# Substitutions in a minibinder against a YDG domain-containing protein

The surface covered by the binder consisted mostly of loops, with small nonpolar side chains lying among polar and acidic ones. It belonged to a YDG domain-containing protein from Pseudomonadota, and the 63-residue minibinder faced it with a strand, a loop and a helix.

Target sequence: MSGYTLSGADAGNYVVTQPTGLSATINKANLTVSDIAALDKTYDATTAASLTGNAAVAALGSDNVSVAGTGVGSFASKDAGAGKAVTVTGYTLSGADAGNYVVLQPTGLSATINKVNLAVSGIAALDKTYDATT

Starting binder sequence: SYTYTVTSEVDGEVTTAYAEVEEDEDGTYSVSVENSKGMMSQSNIKREESAKEIAEKFAEQLA

All structures here were predicted, and every verdict on binding was computed from them rather than measured. Each round made substitutions in the best binder so far, called the reference, and compared the result with it.

Round 1. F58A gave a far poorer predicted binder and was discarded. In the binder's helix, Phe58 had rested against target Ala37 and Leu39, and without it no reliable complex could be modelled. A methyl group probably could not cover this nonpolar patch as the ring had.

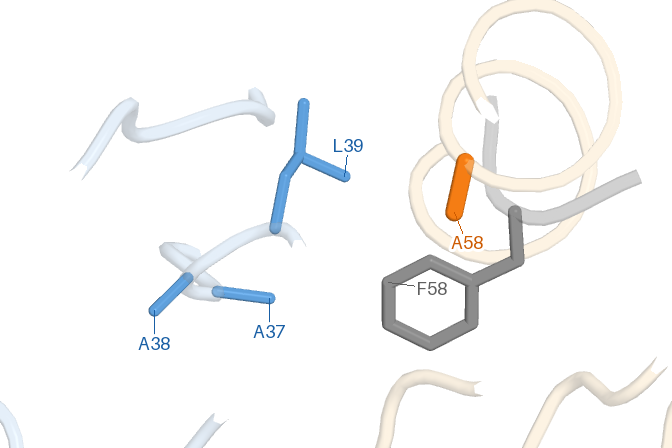
F58A beside target Ala37, Ala38 and Leu39, with the old side chain gray, the new one orange and the target's residues blue. Each close-up shows one of several predicted models, with close polar atoms joined by dashes; some don't hold up in repeat predictions, and the text doesn't count them.

Round 2. With M40K, the calculation showed no preference, so the reference stood. Met40, on the binder's strand, had touched target Leu39 and Asp40. Lysine gave up Leu39 but formed a salt bridge with Asp40 and a hydrogen bond to the target's Ala38 backbone. The polar gains may simply have offset the lost nonpolar contact.

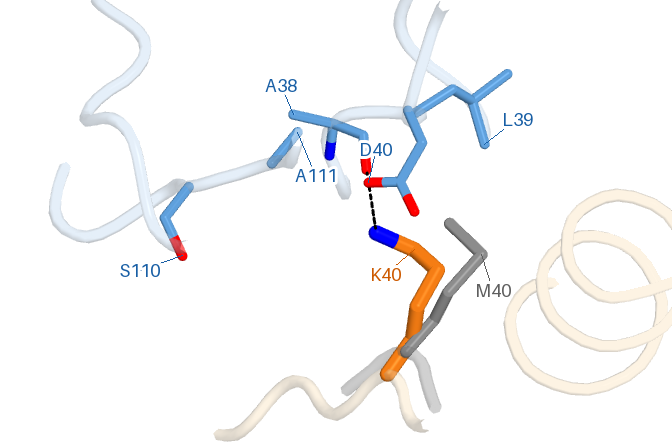
M40K near target Ala38, Leu39 and Asp40.

Round 3. K46Y was favored by the calculation and became the reference. In the binder's loop, Lys46 had touched target Ser34 and made a backbone hydrogen bond to Asp35. Tyrosine kept both, lay against target Asp35, Ala56 and Val57, and hydrogen-bonded to the Thr32 backbone. Binder Asn44 also gained a backbone bond to target Ser34. A broad ring with a polar tip apparently suited this site.

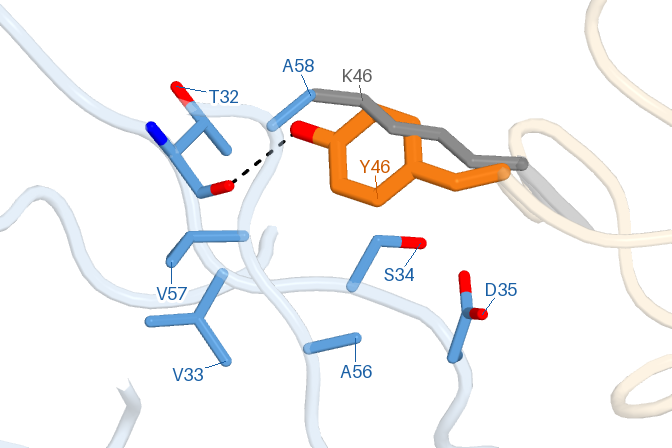
K46Y among target Thr32, Ser34, Asp35, Ala56 and Val57.

Round 4. Q42M left predicted binding about the same and was not kept. Gln42, on the binder's strand, had contacted target Ala37 and Leu109, whereas methionine lay along Asp35, Ile36 and Ala37. Binder Met40 and Phe58 both lost touch with target Leu39, suggesting that the packing had shifted without improving.

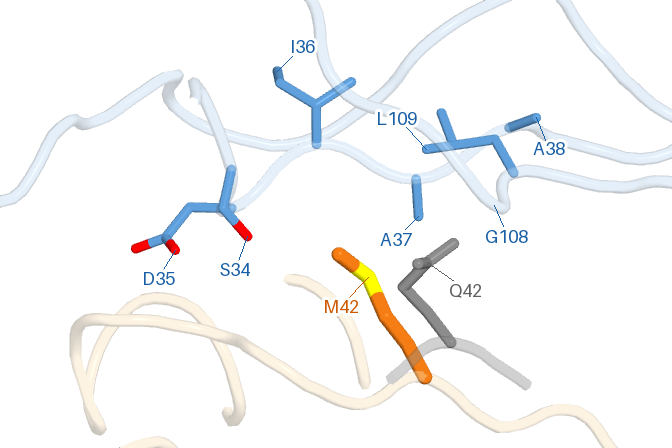
Q42M near target Asp35, Ile36, Ala37 and Leu109.

Round 5. The calculation strongly disfavored N44Y, which was dropped. This binder loop position met the target only through a backbone hydrogen bond to Ser34, and tyrosine retained it. The contacts did not explain the decline.

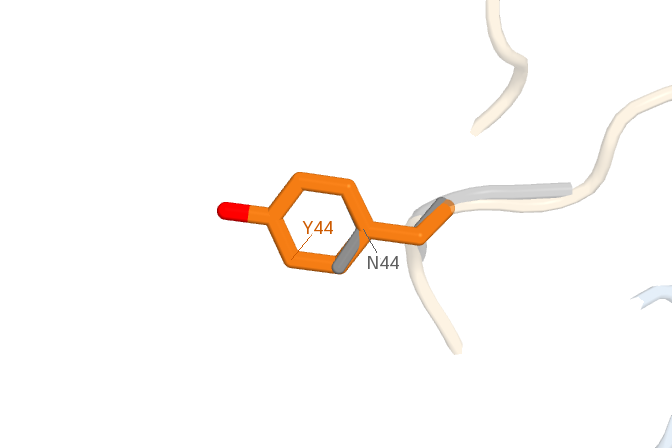
N44Y, with no target residue close enough to be drawn.

Round 6. Together, M40Q and S50R made a much poorer predicted binder and were rejected. Binder Met40 had contacted target Leu39 and Asp40, while Ser50, in the helix, had pressed against and hydrogen-bonded to target Asp35. The variant found no dependable placement. Arginine may have been too large for the serine's position despite its complementary charge, but the pair left the cause uncertain.

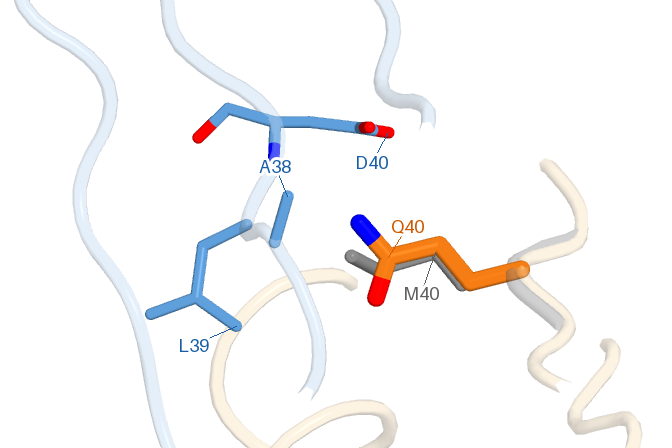
M40Q laid onto the earlier design's pose, near target Ala38, Leu39 and Asp40.

Round 7. S50E with F58I was heavily disfavored by the calculation, and the reference remained. No credible complex emerged. Glutamate would have put a negative charge beside target Asp35, where serine had formed a hydrogen bond, and isoleucine removed the ring that covered target Ala37 and Leu39. Either helix substitution could have been responsible.

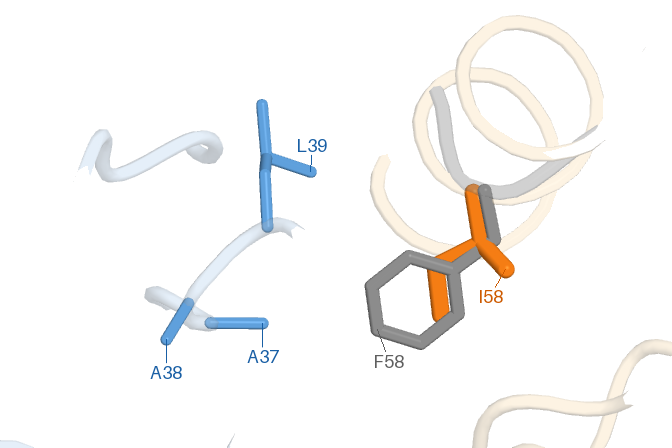
F58I laid onto the earlier design's pose, beside target Ala37, Ala38 and Leu39.

Round 8. Combining Y46I and R47N produced a far poorer predicted binder, which was set aside. Its position on the target could not be established. The binder's loop had lost both the tyrosine that reached from target Thr32 to Val57 and the arginine that formed a salt bridge with target Asp35. Their separate costs could not be distinguished.

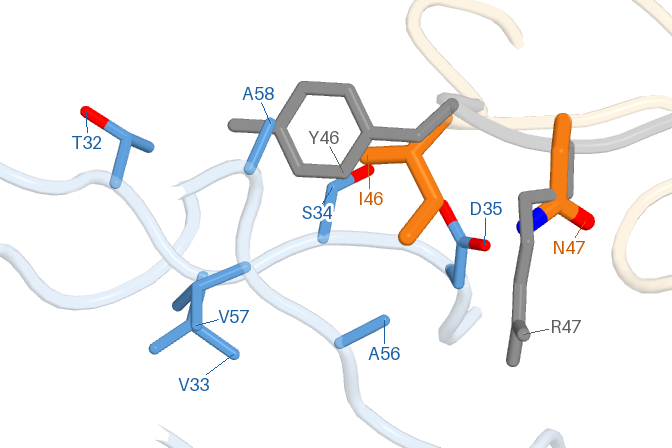
Y46I and R47N laid onto the earlier design's pose, near target Thr32, Ser34, Asp35 and Val57.

Round 9. Y46P was sharply disfavored by the calculation and went no further. Again, no reliable binding arrangement was found. Proline lacks the tyrosine's ring and hydroxyl, has no backbone NH and restricts the chain's shape. It may therefore have also disrupted the binder loop's backbone bond to target Asp35.

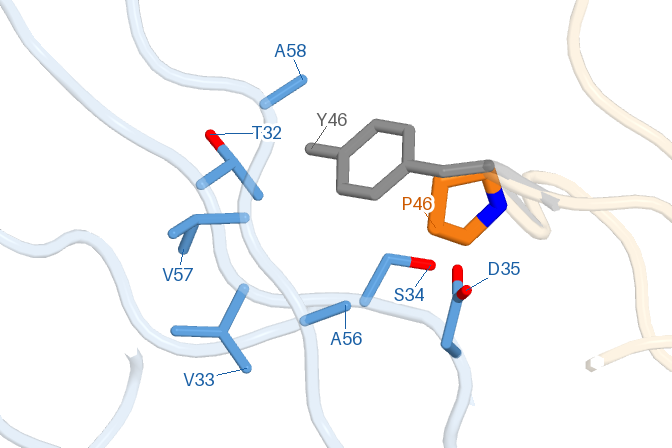
Y46P laid onto the earlier design's pose, near target Thr32, Ser34, Asp35 and Val57.

Round 10. Y46F yielded a much poorer predicted binder, so tyrosine stayed. Phenylalanine lay against target Ser34, Ala56, Val57 and Ala58, but lost the packing on Asp35 and the hydrogen bond to Thr32. The hydroxyl probably helped to seat the ring. That bond alone could hardly account for so large a decline, however, since the original lysine had also lacked it.

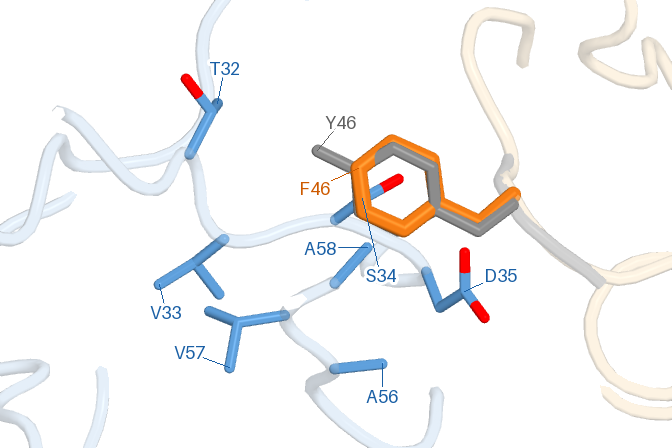
Y46F among target Thr32, Ser34, Ala56, Val57 and Ala58.

Round 11. The calculation came out strongly against Q61D, and it was discarded. Near the end of the binder's helix, Gln61 had touched target Leu39 and hydrogen-bonded to the Asp40 backbone. With aspartate, the complex could not be modelled with confidence. The new carboxylate could not normally donate a hydrogen bond and may have been repelled by target Asp40.

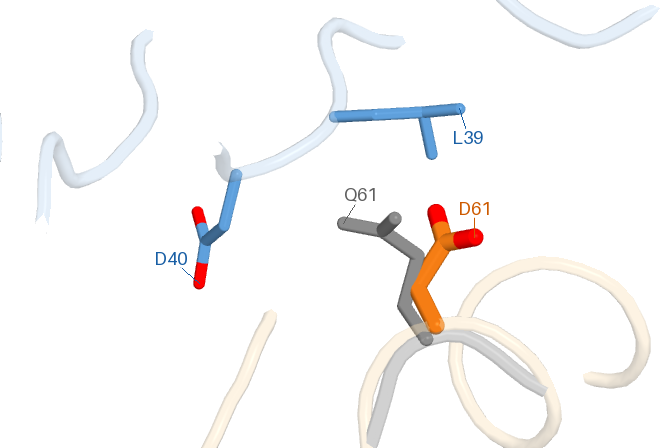
Q61D laid onto the earlier design's pose, beside target Leu39 and Asp40.

Round 12. S32T and K57A together gave a better predicted binder, which became the reference. Binder position 32, on a strand, had no persistent target contact before or after. In the helix, Ala57 touched target Thr52 as lysine had, and binder Gln61 regained contact with target Asp40. Alanine suits helices and threonine suits strands, so either may have steadied the fold, but neither was tested alone.

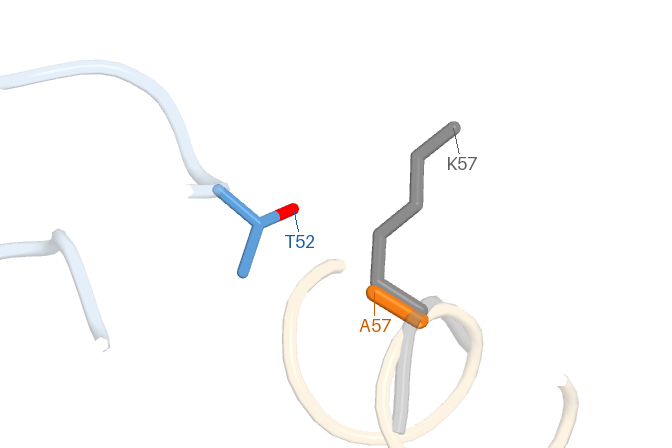
K57A beside target Thr52.

Round 13. E53K with A57G was disfavored by the calculation and was not retained. In the binder's helix, Glu53 had hydrogen-bonded to target Asn54, whereas lysine only rested against Gly53 and Asn54. Binder Gly57 scarcely reached target Thr52, and the binder's loop lost its bonds to target Thr32 and Ser34. The missing glutamate bond or glycine's flexibility could have loosened the fit.

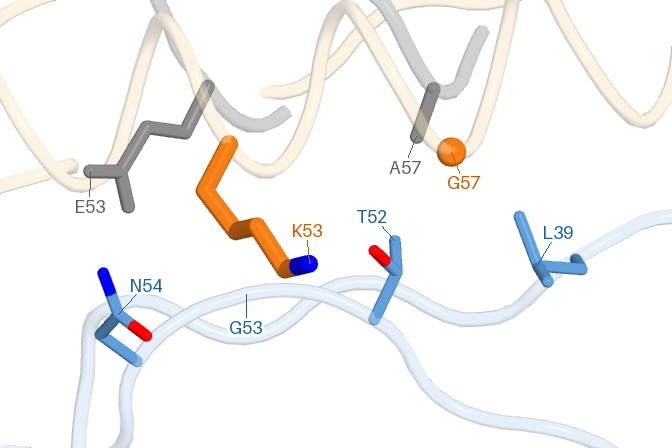
E53K and A57G near target Leu39, Thr52, Gly53 and Asn54.

Round 14. I54P was a far poorer predicted binder and was rejected. Binder Ile54 had packed against target Ile36 and Ala37, and the variant had no convincing placement. Proline in the middle of the helix probably distorted it, besides removing the branched nonpolar side chain.

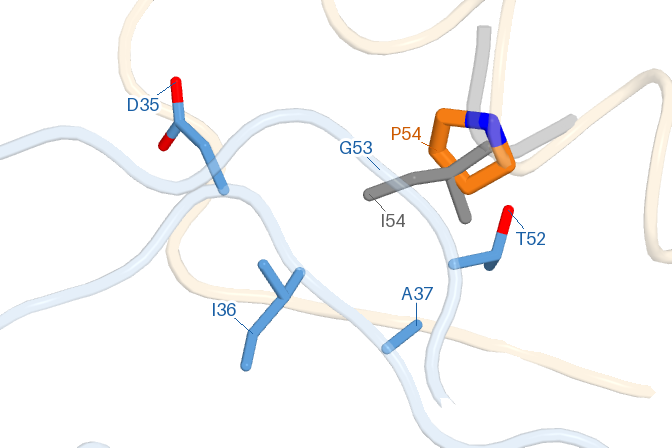
I54P laid onto the earlier design's pose, near target Asp35, Ile36 and Ala37.

Round 15. The calculation favored Q61N, making it the new reference. Asparagine kept the contact with target Leu39 and the hydrogen bond to the Asp40 backbone, though it no longer packed against Asp40. Binder Ile54 gained contact with target Asp35. Since the similarly sized aspartate had fared badly, the site appeared to prefer a neutral amide, with the shorter one perhaps letting the helix settle.

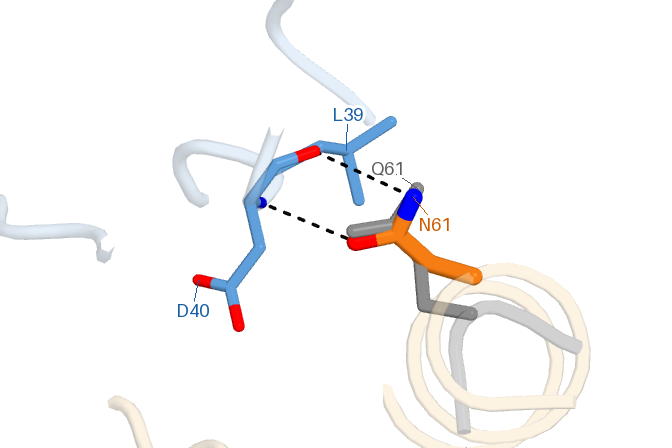
Q61N beside target Leu39 and Asp40.

Round 16. I54F was strongly disfavored by the calculation, so isoleucine stayed. The ring kept the contacts with target Asp35, Ile36 and Ala37 and added Thr52 and Gly53. However, binder Ile45 and Tyr46 lost their packing on target Asp35, and binder Glu53 lost its bond to target Asn54. The extra bulk seemed to displace neighboring interactions.

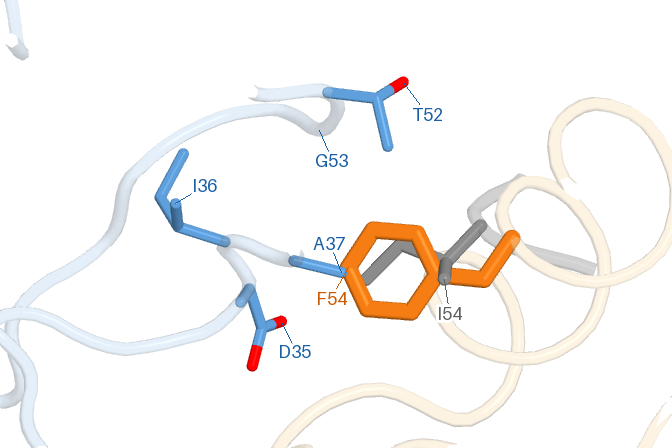
I54F among target Asp35, Ile36, Ala37, Thr52 and Gly53.

Round 17. M40Q alone made a poorer predicted binder and was dropped. Glutamine kept methionine's contacts and added hydrogen bonds to target Ala38 and Asp40. Farther away, binder Asn44 and Tyr46 lost their bonds to target Ser34 and Thr32, respectively. The local gains may have come at the expense of the loop's fit.

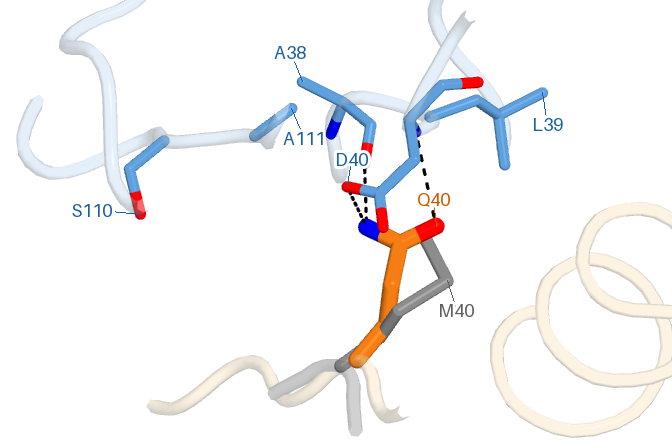
M40Q near target Ala38, Leu39 and Asp40.

Round 18. Q42F proved a much poorer predicted binder, leaving the reference in place. Binder Gln42 had touched target Ala37, and phenylalanine reached Ile36 and Leu109 as well. Binder Ile54 lost contact with target Ile36, and binder Tyr46 lost its bond to target Thr32. Because flexible methionine had been tolerated here, the ring's rigid bulk was a plausible cause.

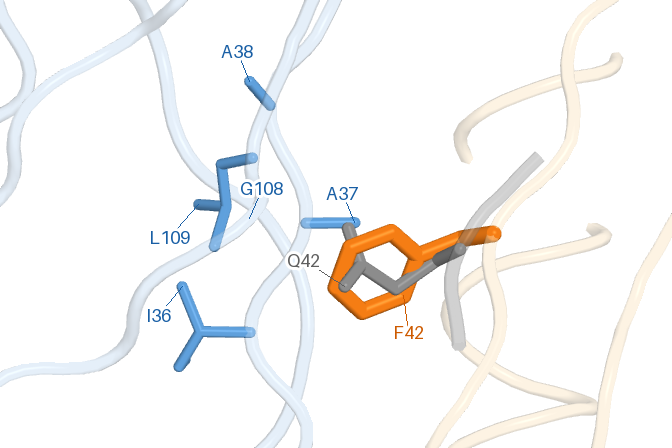
Q42F near target Ile36, Ala37 and Leu109.

Round 19. The pair E53A and N61V was disfavored by the calculation and was not adopted. Binder Ala53 only grazed target Asn54, while binder Val61 touched target Leu39 and Asp40 without bonding to the backbone. Each helix substitution removed a hydrogen bond, and either loss could have mattered.

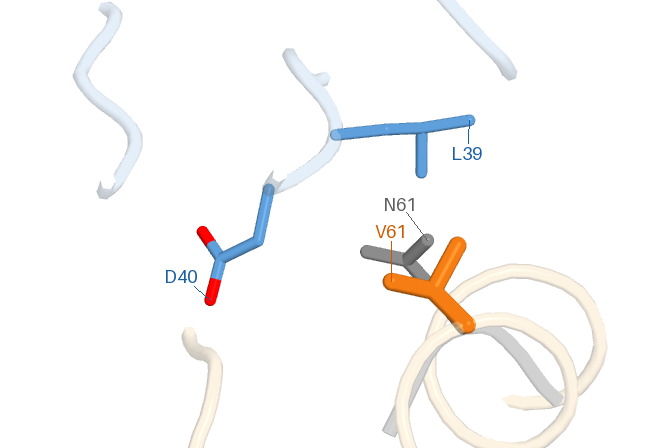
N61V beside target Leu39 and Asp40.

The best design was the reference from round 15, carrying S32T, K46Y, K57A and Q61N. It was a far better predicted binder than the starting design, and its interface was modelled with confidence.

Final binder sequence: SYTYTVTSEVDGEVTTAYAEVEEDEDGTYSVTVENSKGMMSQSNIYREESAKEIAEAFAENLA

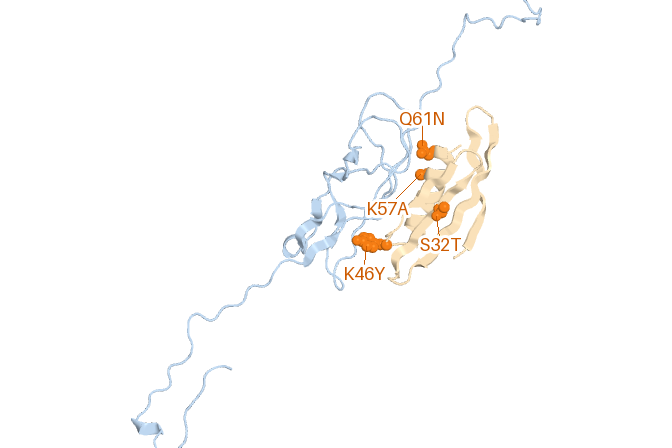
The final complex, with the target pale blue, the binder pale orange and the side chains that differ from the start shown as orange spheres.

Overall, the predictions favored a binder that gripped the target's loop from Ser34 to Asp40. Around target Asp35, the preferred design placed Ile45, a salt bridge from Arg47 and a small hydrogen-bonding Ser50, although none of these was varied alone. Binder position 46 called for tyrosine, with its ring against target Ala56 and Val57 and its hydroxyl toward Thr32. Target Ile36, Ala37 and Leu39 were best covered by a branched aliphatic residue at binder position 54 and an aromatic one at 58.

At the edges, the calculation preferred a short neutral amide at binder position 61 and accepted methionine or lysine at 40 and glutamine or methionine at 42. Glu53 and Ala57 belonged to the best design, on evidence from paired substitutions only. The predictions argued against proline at 46 or 54, aspartate at 61, and aromatic rings at 42, 44 or 54. Added contacts brought no predicted benefit when established ones were lost elsewhere.